Student: A glutamate catches my eye on this target: it sits in a strand, beside a helix face made mostly of alanines. The target is a YhbY family RNA-binding protein from Opitutae, perhaps only one domain of it. How should a 63-residue minibinder meet an acid next to so smooth a surface? These are the sequences.
Target: MSSPSLTGAQKTRLRGLGQTMPDIQQVGREGAAPAVVAQLDRELSRCELVKLRFTGGQDRHERAALHAALAAATGSECVGAVGHTALFWRAGAEGSKLLADEAG
Starting design: SLELVLRVARRLGIPDTVEVLENARRQFENMLEMGVLPPEDARRAIRESDRAIAAARERAANQ

Tutor: That acid is target Glu77. In the starting model, binder helix 2 faces it with Arg26, Gln27 and Asn30, while helix 1 lies along the target's alanines. Every structure here, and every gain, loss or tie, is a computed estimate, not a measurement. The starting design is our first working design.

Student: Start with the charge, then. Arg26, in helix 2, forms a salt bridge with target Glu77, and Pro38, in a loop, rests against target Arg60. What does R26L + P38L do?

Tutor: The predicted effect is negative. The mutant has no reliably modelled placement, so its new contacts are unknown. Leucine has no charge to offer Glu77, which may contribute, but the two substitutions can't be separated.

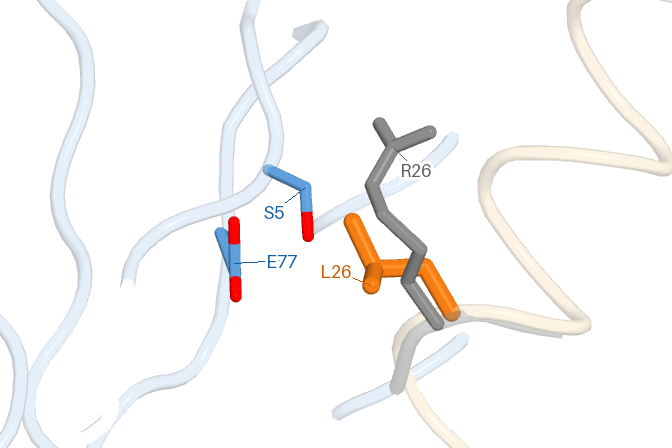
R26L in close-up, with the old side chain gray, the new one orange, and target residues Ser5 and Glu77 blue. Only one of the repeated predictions is pictured each time, with dashes for its possible hydrogen bonds; only those that persist from model to model count as bonds in the text.

Student: What if position 26 stays polar? E19L + R26H puts histidine there, and also replaces Glu19, a helix 2 residue with no steady target contact.

Tutor: This mutant scores far below the working design, again without a trustworthy model of the interface. Histidine is usually mostly neutral, so it is probably a weaker partner for Glu77 than arginine. E19L could matter too.

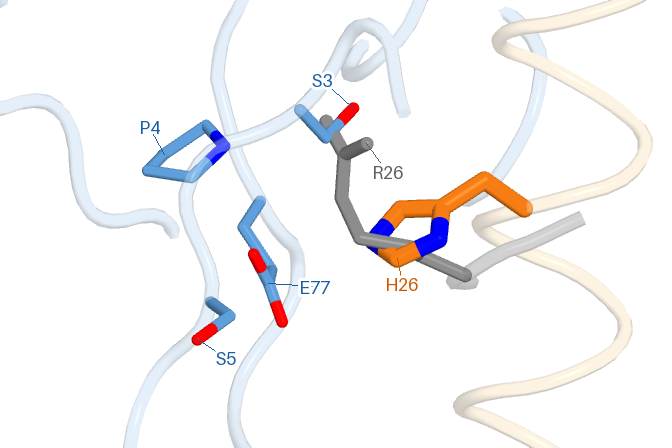
R26H in close-up, with target residues Ser3, Pro4, Ser5 and Glu77.

Student: Further along helix 2, Asn30 hydrogen-bonds to target Lys11 and Glu77 and to the backbone of Cys78. Met34 nestles against target Arg15, Val79 and Gly80. How does N30H + M34W fare?

Tutor: It is predicted to be strongly deleterious. No dependable arrangement emerges, so what the new side chains touch can't be said. Tryptophan is much bulkier than methionine and may not fit, though losing Asn30 could be just as harmful.

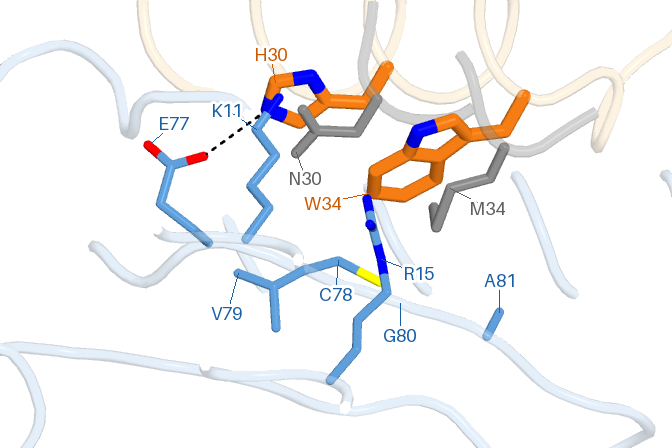
N30H and M34W in close-up, with target residues Lys11, Arg15, Glu77, Cys78, Val79, Gly80 and Ala81.

Student: So keep Asn30 and try the tryptophan with a milder companion: M34W + S49T. Ser49, in helix 3, has no steady contact with the target.

Tutor: The result is computed to be highly unfavorable, and the interface is again unresolved. Since S49T is a small change away from the target, suspicion falls on the bulky tryptophan, but this pair doesn't prove it.

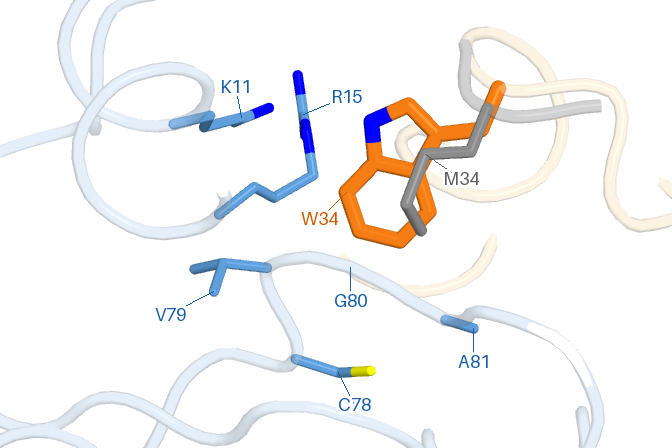
M34W in close-up, with target residues Lys11, Arg15, Cys78, Val79, Gly80 and Ala81.

Student: Now helix 1. Val5 sits on target Ala65, Ala68 and Ala69, while Val36, in a loop, only grazes target Arg60 and Ala81. What about V5I + V36D?

Tutor: That mutant scores below the working design, with no confident model to show new contacts. Isoleucine is larger than valine and may crowd the alanines. The aspartate is a second possible cause.

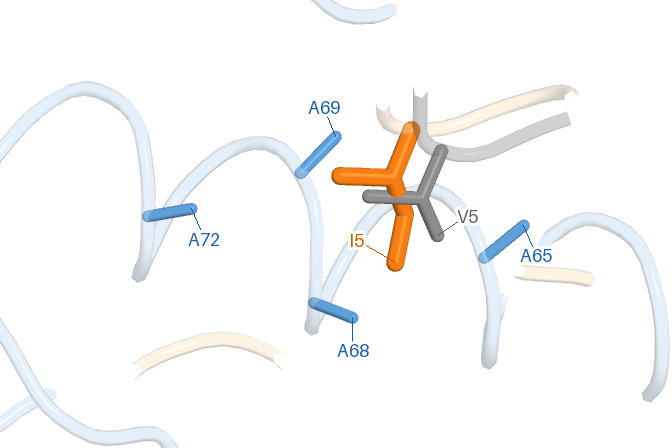
V5I in close-up, with target residues Ala65, Ala68, Ala69 and Ala72.

Student: Then consider a polar residue of about valine's size, V5T, joined by A24I. Ala24, in helix 2, has no steady target contact.

Tutor: The predicted effect is positive, and large. Thr5 keeps all three alanine contacts, and Ile24 gains one with target Ala72. That added greasy contact may help, but the credit belongs to the pair. Both substitutions enter the working design.

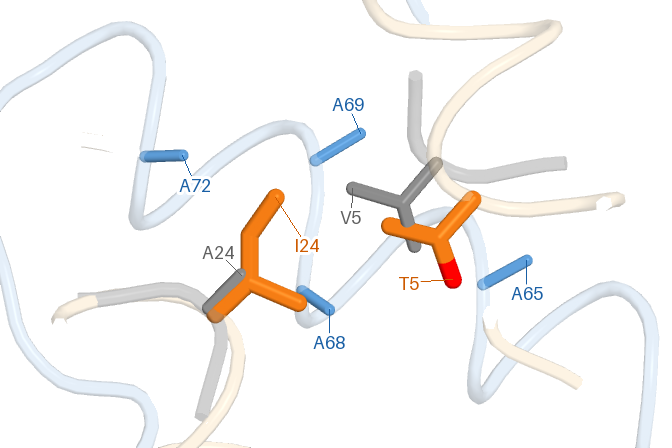
V5T and A24I in close-up, with target residues Ala65, Ala68, Ala69 and Ala72.

Student: At the other end of helix 1, Leu12 fills in against target Ala32, Ala33, Pro34 and Val37. In a loop, Leu37 touches target His61 and Ala64. Can both turn polar, as L12S + L37K?

Tutor: This is predicted to be strongly deleterious. Ser12 makes only a hydrogen bond to the backbone of target Ala32, and Lys37 bonds to target Arg60 through its own backbone. Binder Pro38 and Asp41 also lose their contacts with Arg60 and His61. Serine is probably too small and polar to replace leucine's greasy contact.

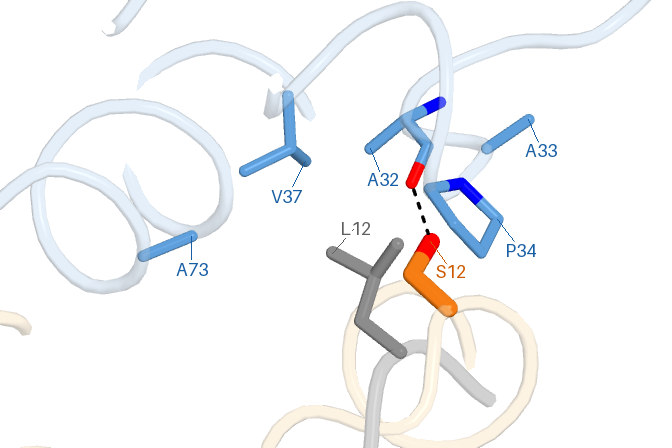
L12S in close-up, with target residues Ala32, Ala33, Pro34, Val37 and Ala73.

Student: Perhaps a larger polar group suits position 12 better. L12H + E33Q tests histidine there, and also changes Glu33, the helix 2 residue that forms salt bridges with target Lys11 and Arg15.

Tutor: The mutant scores below the working design. His12 bonds to the backbone of Ala32 and still touches Ala32 and Ala33, but not Pro34 or Val37. Gln33 keeps a hydrogen bond to Lys11. Being neutral, it can't form a salt bridge with either basic residue, a likely part of the cost.

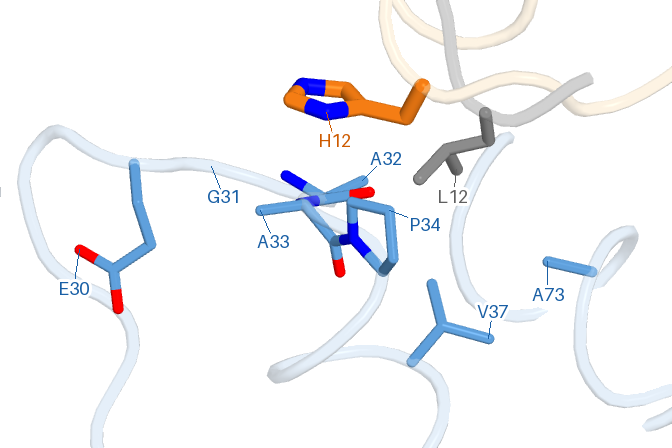
L12H in close-up, with target residues Glu30, Gly31, Ala32, Ala33, Pro34, Val37 and Ala73.

Student: Asn23, in helix 2, hydrogen-bonds to the backbone of target Ala72 and Ser76 and rests on Ala72. Asp41, in helix 3, bonds to target His61. Would N23F + D41A gain by trading polar contacts for greasy ones?

Tutor: No, it is computed to be highly unfavorable. Phe23 spreads over target Ala71, Ala72, Gly75 and Ser76, and binder Asn30 picks up a bond to Glu77, but Ala41 hardly reaches His61. The extra surface contact apparently doesn't repay the lost hydrogen bonds.

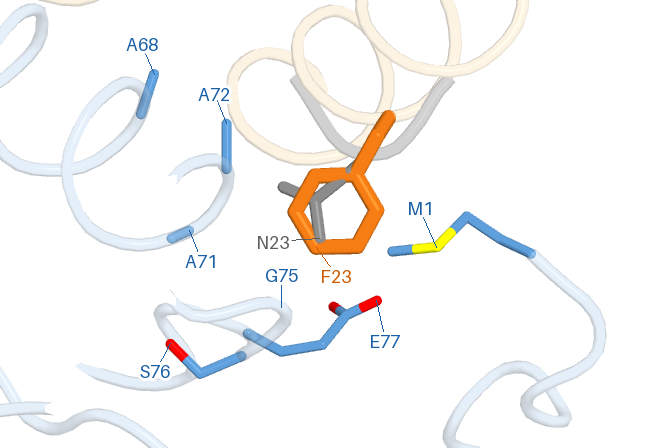
N23F in close-up, with target residues Met1, Ala68, Ala71, Ala72, Gly75, Ser76 and Glu77.

Student: What if the charge facing Glu77 is reversed? R26E + M34I does that, and shortens the methionine beside target Arg15, Val79 and Gly80.

Tutor: This mutant falls far below the working design. Glu26 has no steady contact, and Ile34 keeps only Gly80. Binder Asn30 gains a bond to Glu77, while Gln27 loses its own and Asn23 leaves Ala72. Two acids repel, so Glu26 is a poor match for Glu77, though M34I may share the blame.

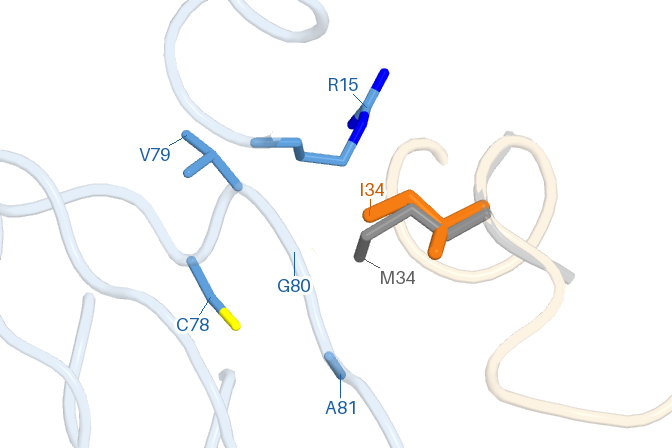
M34I in close-up, with target residues Arg15, Cys78, Val79, Gly80 and Ala81.

Student: Back to position 5, where Thr5 now covers Ala65, Ala68 and Ala69. T5I + M31L also alters Met31, the helix 2 residue against target Ala64 and Ala68.

Tutor: The predicted effect is strongly negative. Ile5 loses Ala65, and Leu31 swaps Ala68 for target His67. Elsewhere, Asn30 gains Glu77 and Met34 loses Arg15. As with V5I, the larger isoleucine may sit badly on this surface, but again it has a companion.

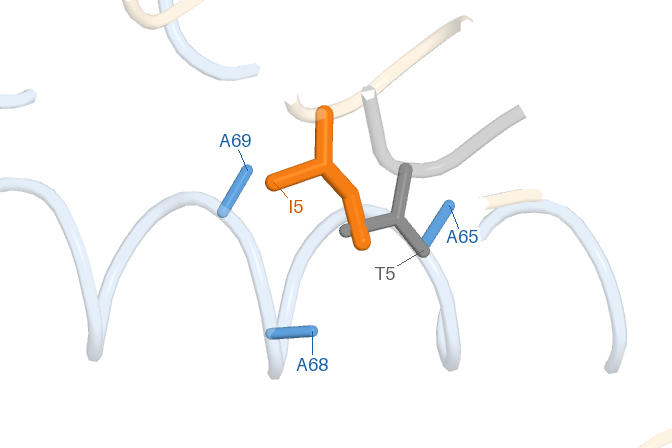
T5I in close-up, with target residues Ala65, Ala68 and Ala69.

Student: Asparagine and aspartate are nearly the same size. Asn23 bonds to the backbone of Ala72 and Ser76, and Asn30 to Lys11 and the backbone of Cys78. Is N23D + N30D tolerated?

Tutor: It is predicted to be strongly deleterious. Asp23 now bonds to target Ser2 instead, and Asp30 forms a salt bridge with Lys11 but sits close to Glu77. Ile24 loses Ala72, and Arg26 and Gln27 lose their links to Glu77. Repulsion between Asp30 and Glu77 is a plausible reason.

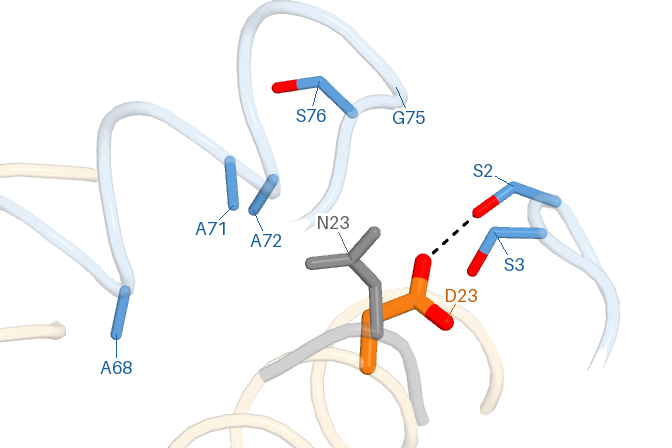
N23D in close-up, with target residues Ser2, Ser3, Ala68, Ala71, Ala72, Gly75 and Ser76.

Student: Gln27, in the middle of helix 2, touches target Ala68, Ala71 and Glu77, and hydrogen-bonds to Glu77 and the backbone of Cys78. L12A + Q27N shortens it, and trims Leu12 beside Ala32, Ala33, Pro34 and Val37.

Tutor: The mutant scores below the working design. Asn27 retains only Ala68, and Ala12 just brushes Ala32. Thr5 loses Ala69 and Arg26 loses its salt bridge, although Asn30 gains Glu77. Both new side chains are probably too short to keep the old contacts.

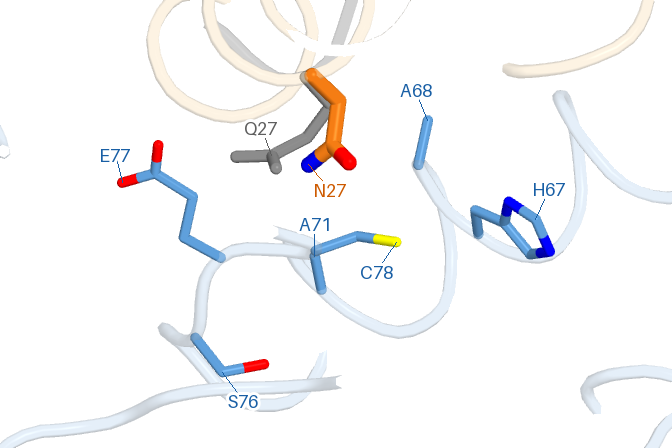
Q27N in close-up, with target residues His67, Ala68, Ala71, Ser76, Glu77 and Cys78.

Student: If shorter is a problem, what about longer and aromatic? Q27Y + M31Y replaces that same glutamine, and the methionine on Ala64 and Ala68.

Tutor: That is computed to be highly unfavorable. Both tyrosines bond to target His67. Tyr27 also touches Ala64, His67, Ala68 and Cys78, and Tyr31 touches Ala64, but Gln27's bonds to Glu77 and the Cys78 backbone disappear, as does Asn23's contact with Ala72. Losing those polar links may outweigh the new aromatic contacts.

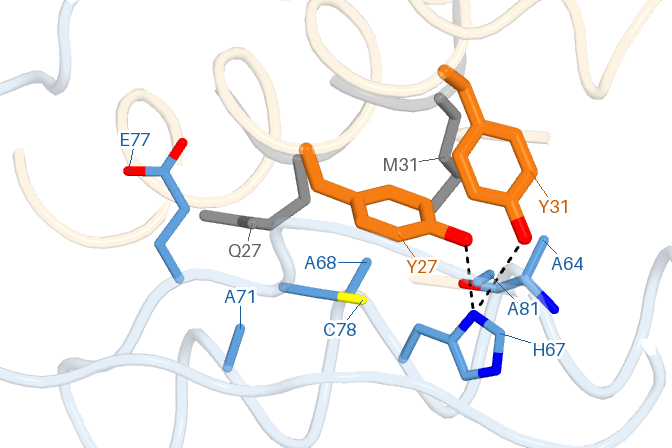
Q27Y and M31Y in close-up, with target residues Ala64, His67, Ala68, Ala71, Glu77, Cys78 and Ala81.

Student: Does Arg26 need its charge at all? R26V + D41N removes the salt bridge to Glu77, and also changes Asp41, which bonds to His61.

Tutor: The pair is predicted to be neutral, so the working design stays as it is. Val26 still touches Glu77, and Asn41 scarcely meets His61. Asn30 gains a bond to Glu77 as Gln27 loses one, which may help balance the books. The salt bridge therefore looks replaceable, at least in this combination.

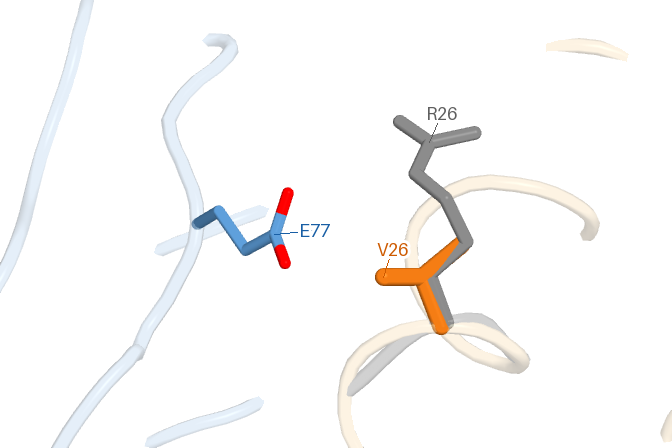
R26V in close-up, with target residue Glu77.

Student: Glu33 faces basic Lys11 and Arg15, and Leu37 touches His61 and Ala64. How does E33R + L37V do?

Tutor: Far worse than the working design, by prediction. Arg33 barely meets Lys11, and Val37 barely meets Ala64. Gln27 loses its bond to Glu77, Met34 loses Arg15 and Asp41 loses His61; Asn30's new bond to Glu77 is the one gain. Arginine brings positive charge to a positive patch, a likely penalty, while the shorter valine may add to it.

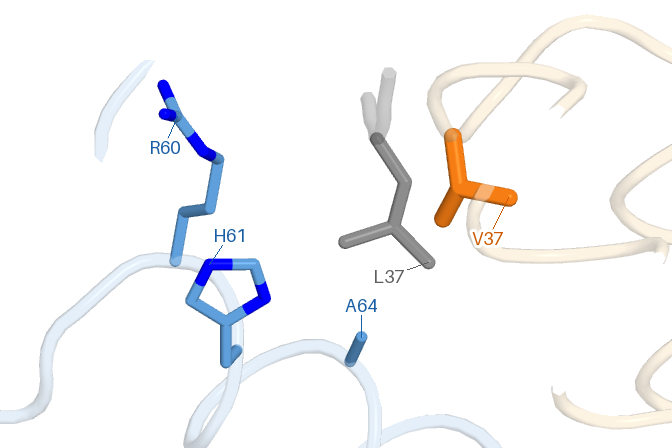
L37V in close-up, with target residues Arg60, His61 and Ala64.

Student: Next, L2F + I14V. Leu2, in helix 1, has no steady target contact, and Ile14, in a loop, rests on target Ala73.

Tutor: The mutant scores above the working design, so both substitutions are kept. Phe2 still has no steady contact, and Val14 still meets Ala73. Binder Phe28 gains Ala68, while Asn23 loses its contact with Ala72. These modest shifts don't clearly explain the gain.

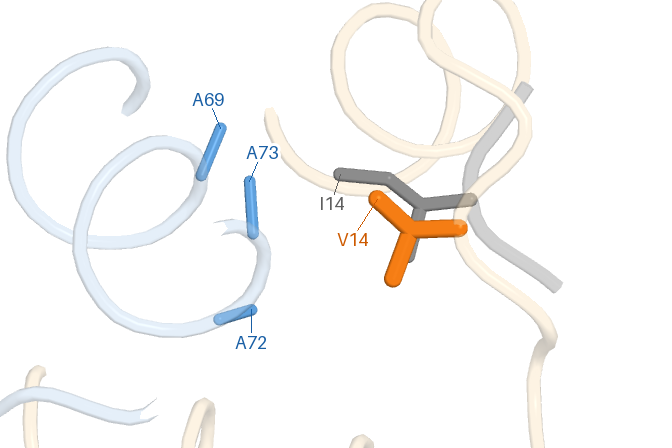
I14V in close-up, with target residues Ala69, Ala72 and Ala73.

Student: Met31 now touches only Ala64. D16A + M31K gives it a charge, and changes Asp16, a loop residue without steady target contact.

Tutor: This is predicted to be beneficial, and both substitutions join the working design. Lys31 touches Ala64 and His67 and hydrogen-bonds to His67; Val8 gains target Leu66. Ala16 still makes no steady contact. The new polar link to His67 may help, but D16A is not ruled out as a contributor.

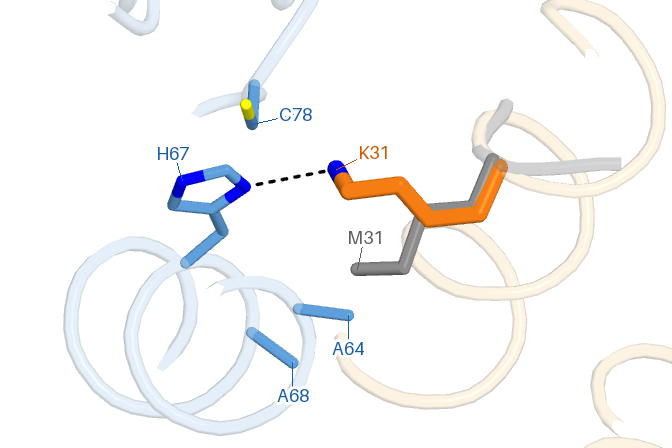
M31K in close-up, with target residues Ala64, His67, Ala68 and Cys78.

Student: Could histidine do the same job as Lys31? K31H + L37Q asks that, while replacing Leu37, which currently touches Arg60, His61 and Ala64.

Tutor: The predicted effect is negative. His31 keeps every contact Lys31 had, including the bond to His67. Gln37, however, only skims Arg60 and Ala64, Val8 loses Leu66, and Asp41 loses His61. The weakened greasy contact at 37 is the likelier cause, though K31H isn't cleared.

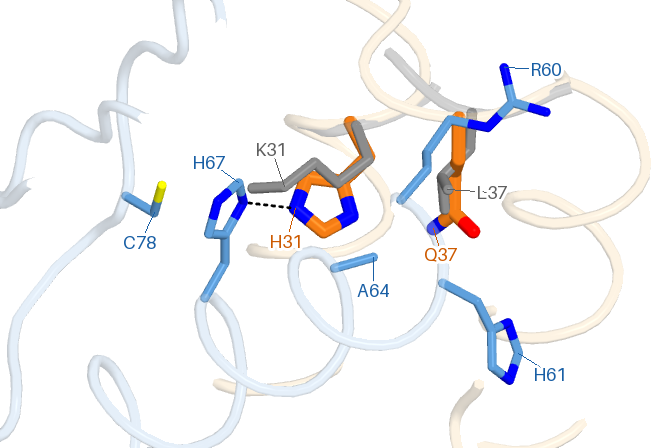
K31H and L37Q in close-up, with target residues Arg60, His61, Ala64, His67 and Cys78.

Student: Which design comes out on top, then?

Tutor: The working design that carries L2F, V5T, I14V, D16A, A24I and M31K. It is predicted to be far better than the start, with a confidently modelled interface.
Final design: SFELTLRVARRLGVPATVEVLENIRRQFENKLEMGVLPPEDARRAIRESDRAIAAARERAANQ

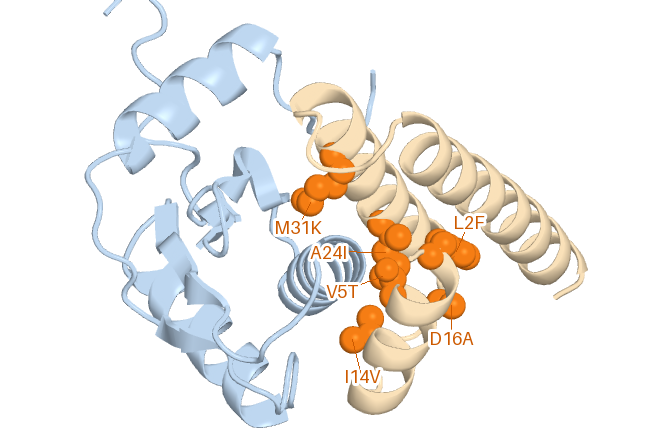
The whole final complex, with the target pale blue, the binder pale orange, and side chains that differ from the start as orange spheres.

Student: What does this target want from a binder?

Tutor: The predictions favor a close greasy fit at the edges and precise polar contacts in the middle. Leu12 belongs against Ala32, Ala33, Pro34 and Val37: serine, histidine and alanine all accompany losses. Leu37 belongs by Arg60, His61 and Ala64, where lysine, valine and glutamine do no better. Met34 suits Arg15, Val79 and Gly80, and both tryptophan and isoleucine appear in losing pairs. On the alanine helix, threonine at 5 is in a winning pair and isoleucine in two losing ones, so moderate size seems wise there. Ile24 adds contact with Ala72.

In the middle, keep Asn23, Gln27 and Asn30, whose side chains hydrogen-bond to target backbone; every replacement tried is in a losing pair. Keep Glu33 facing Lys11, and avoid a positive charge there. Opposite Glu77, arginine is a sensible choice and an acid a poor one, but valine's neutral result says the charge isn't essential. At 31, lysine looks good beside His67, while leucine and tyrosine appear in losing pairs.

Student: How firmly should I hold these rules?

Tutor: Loosely. Every mutant changes two positions at once, so each rule is a pattern across pairs, not an isolated effect. Whether any of these designs really binds remains unknown.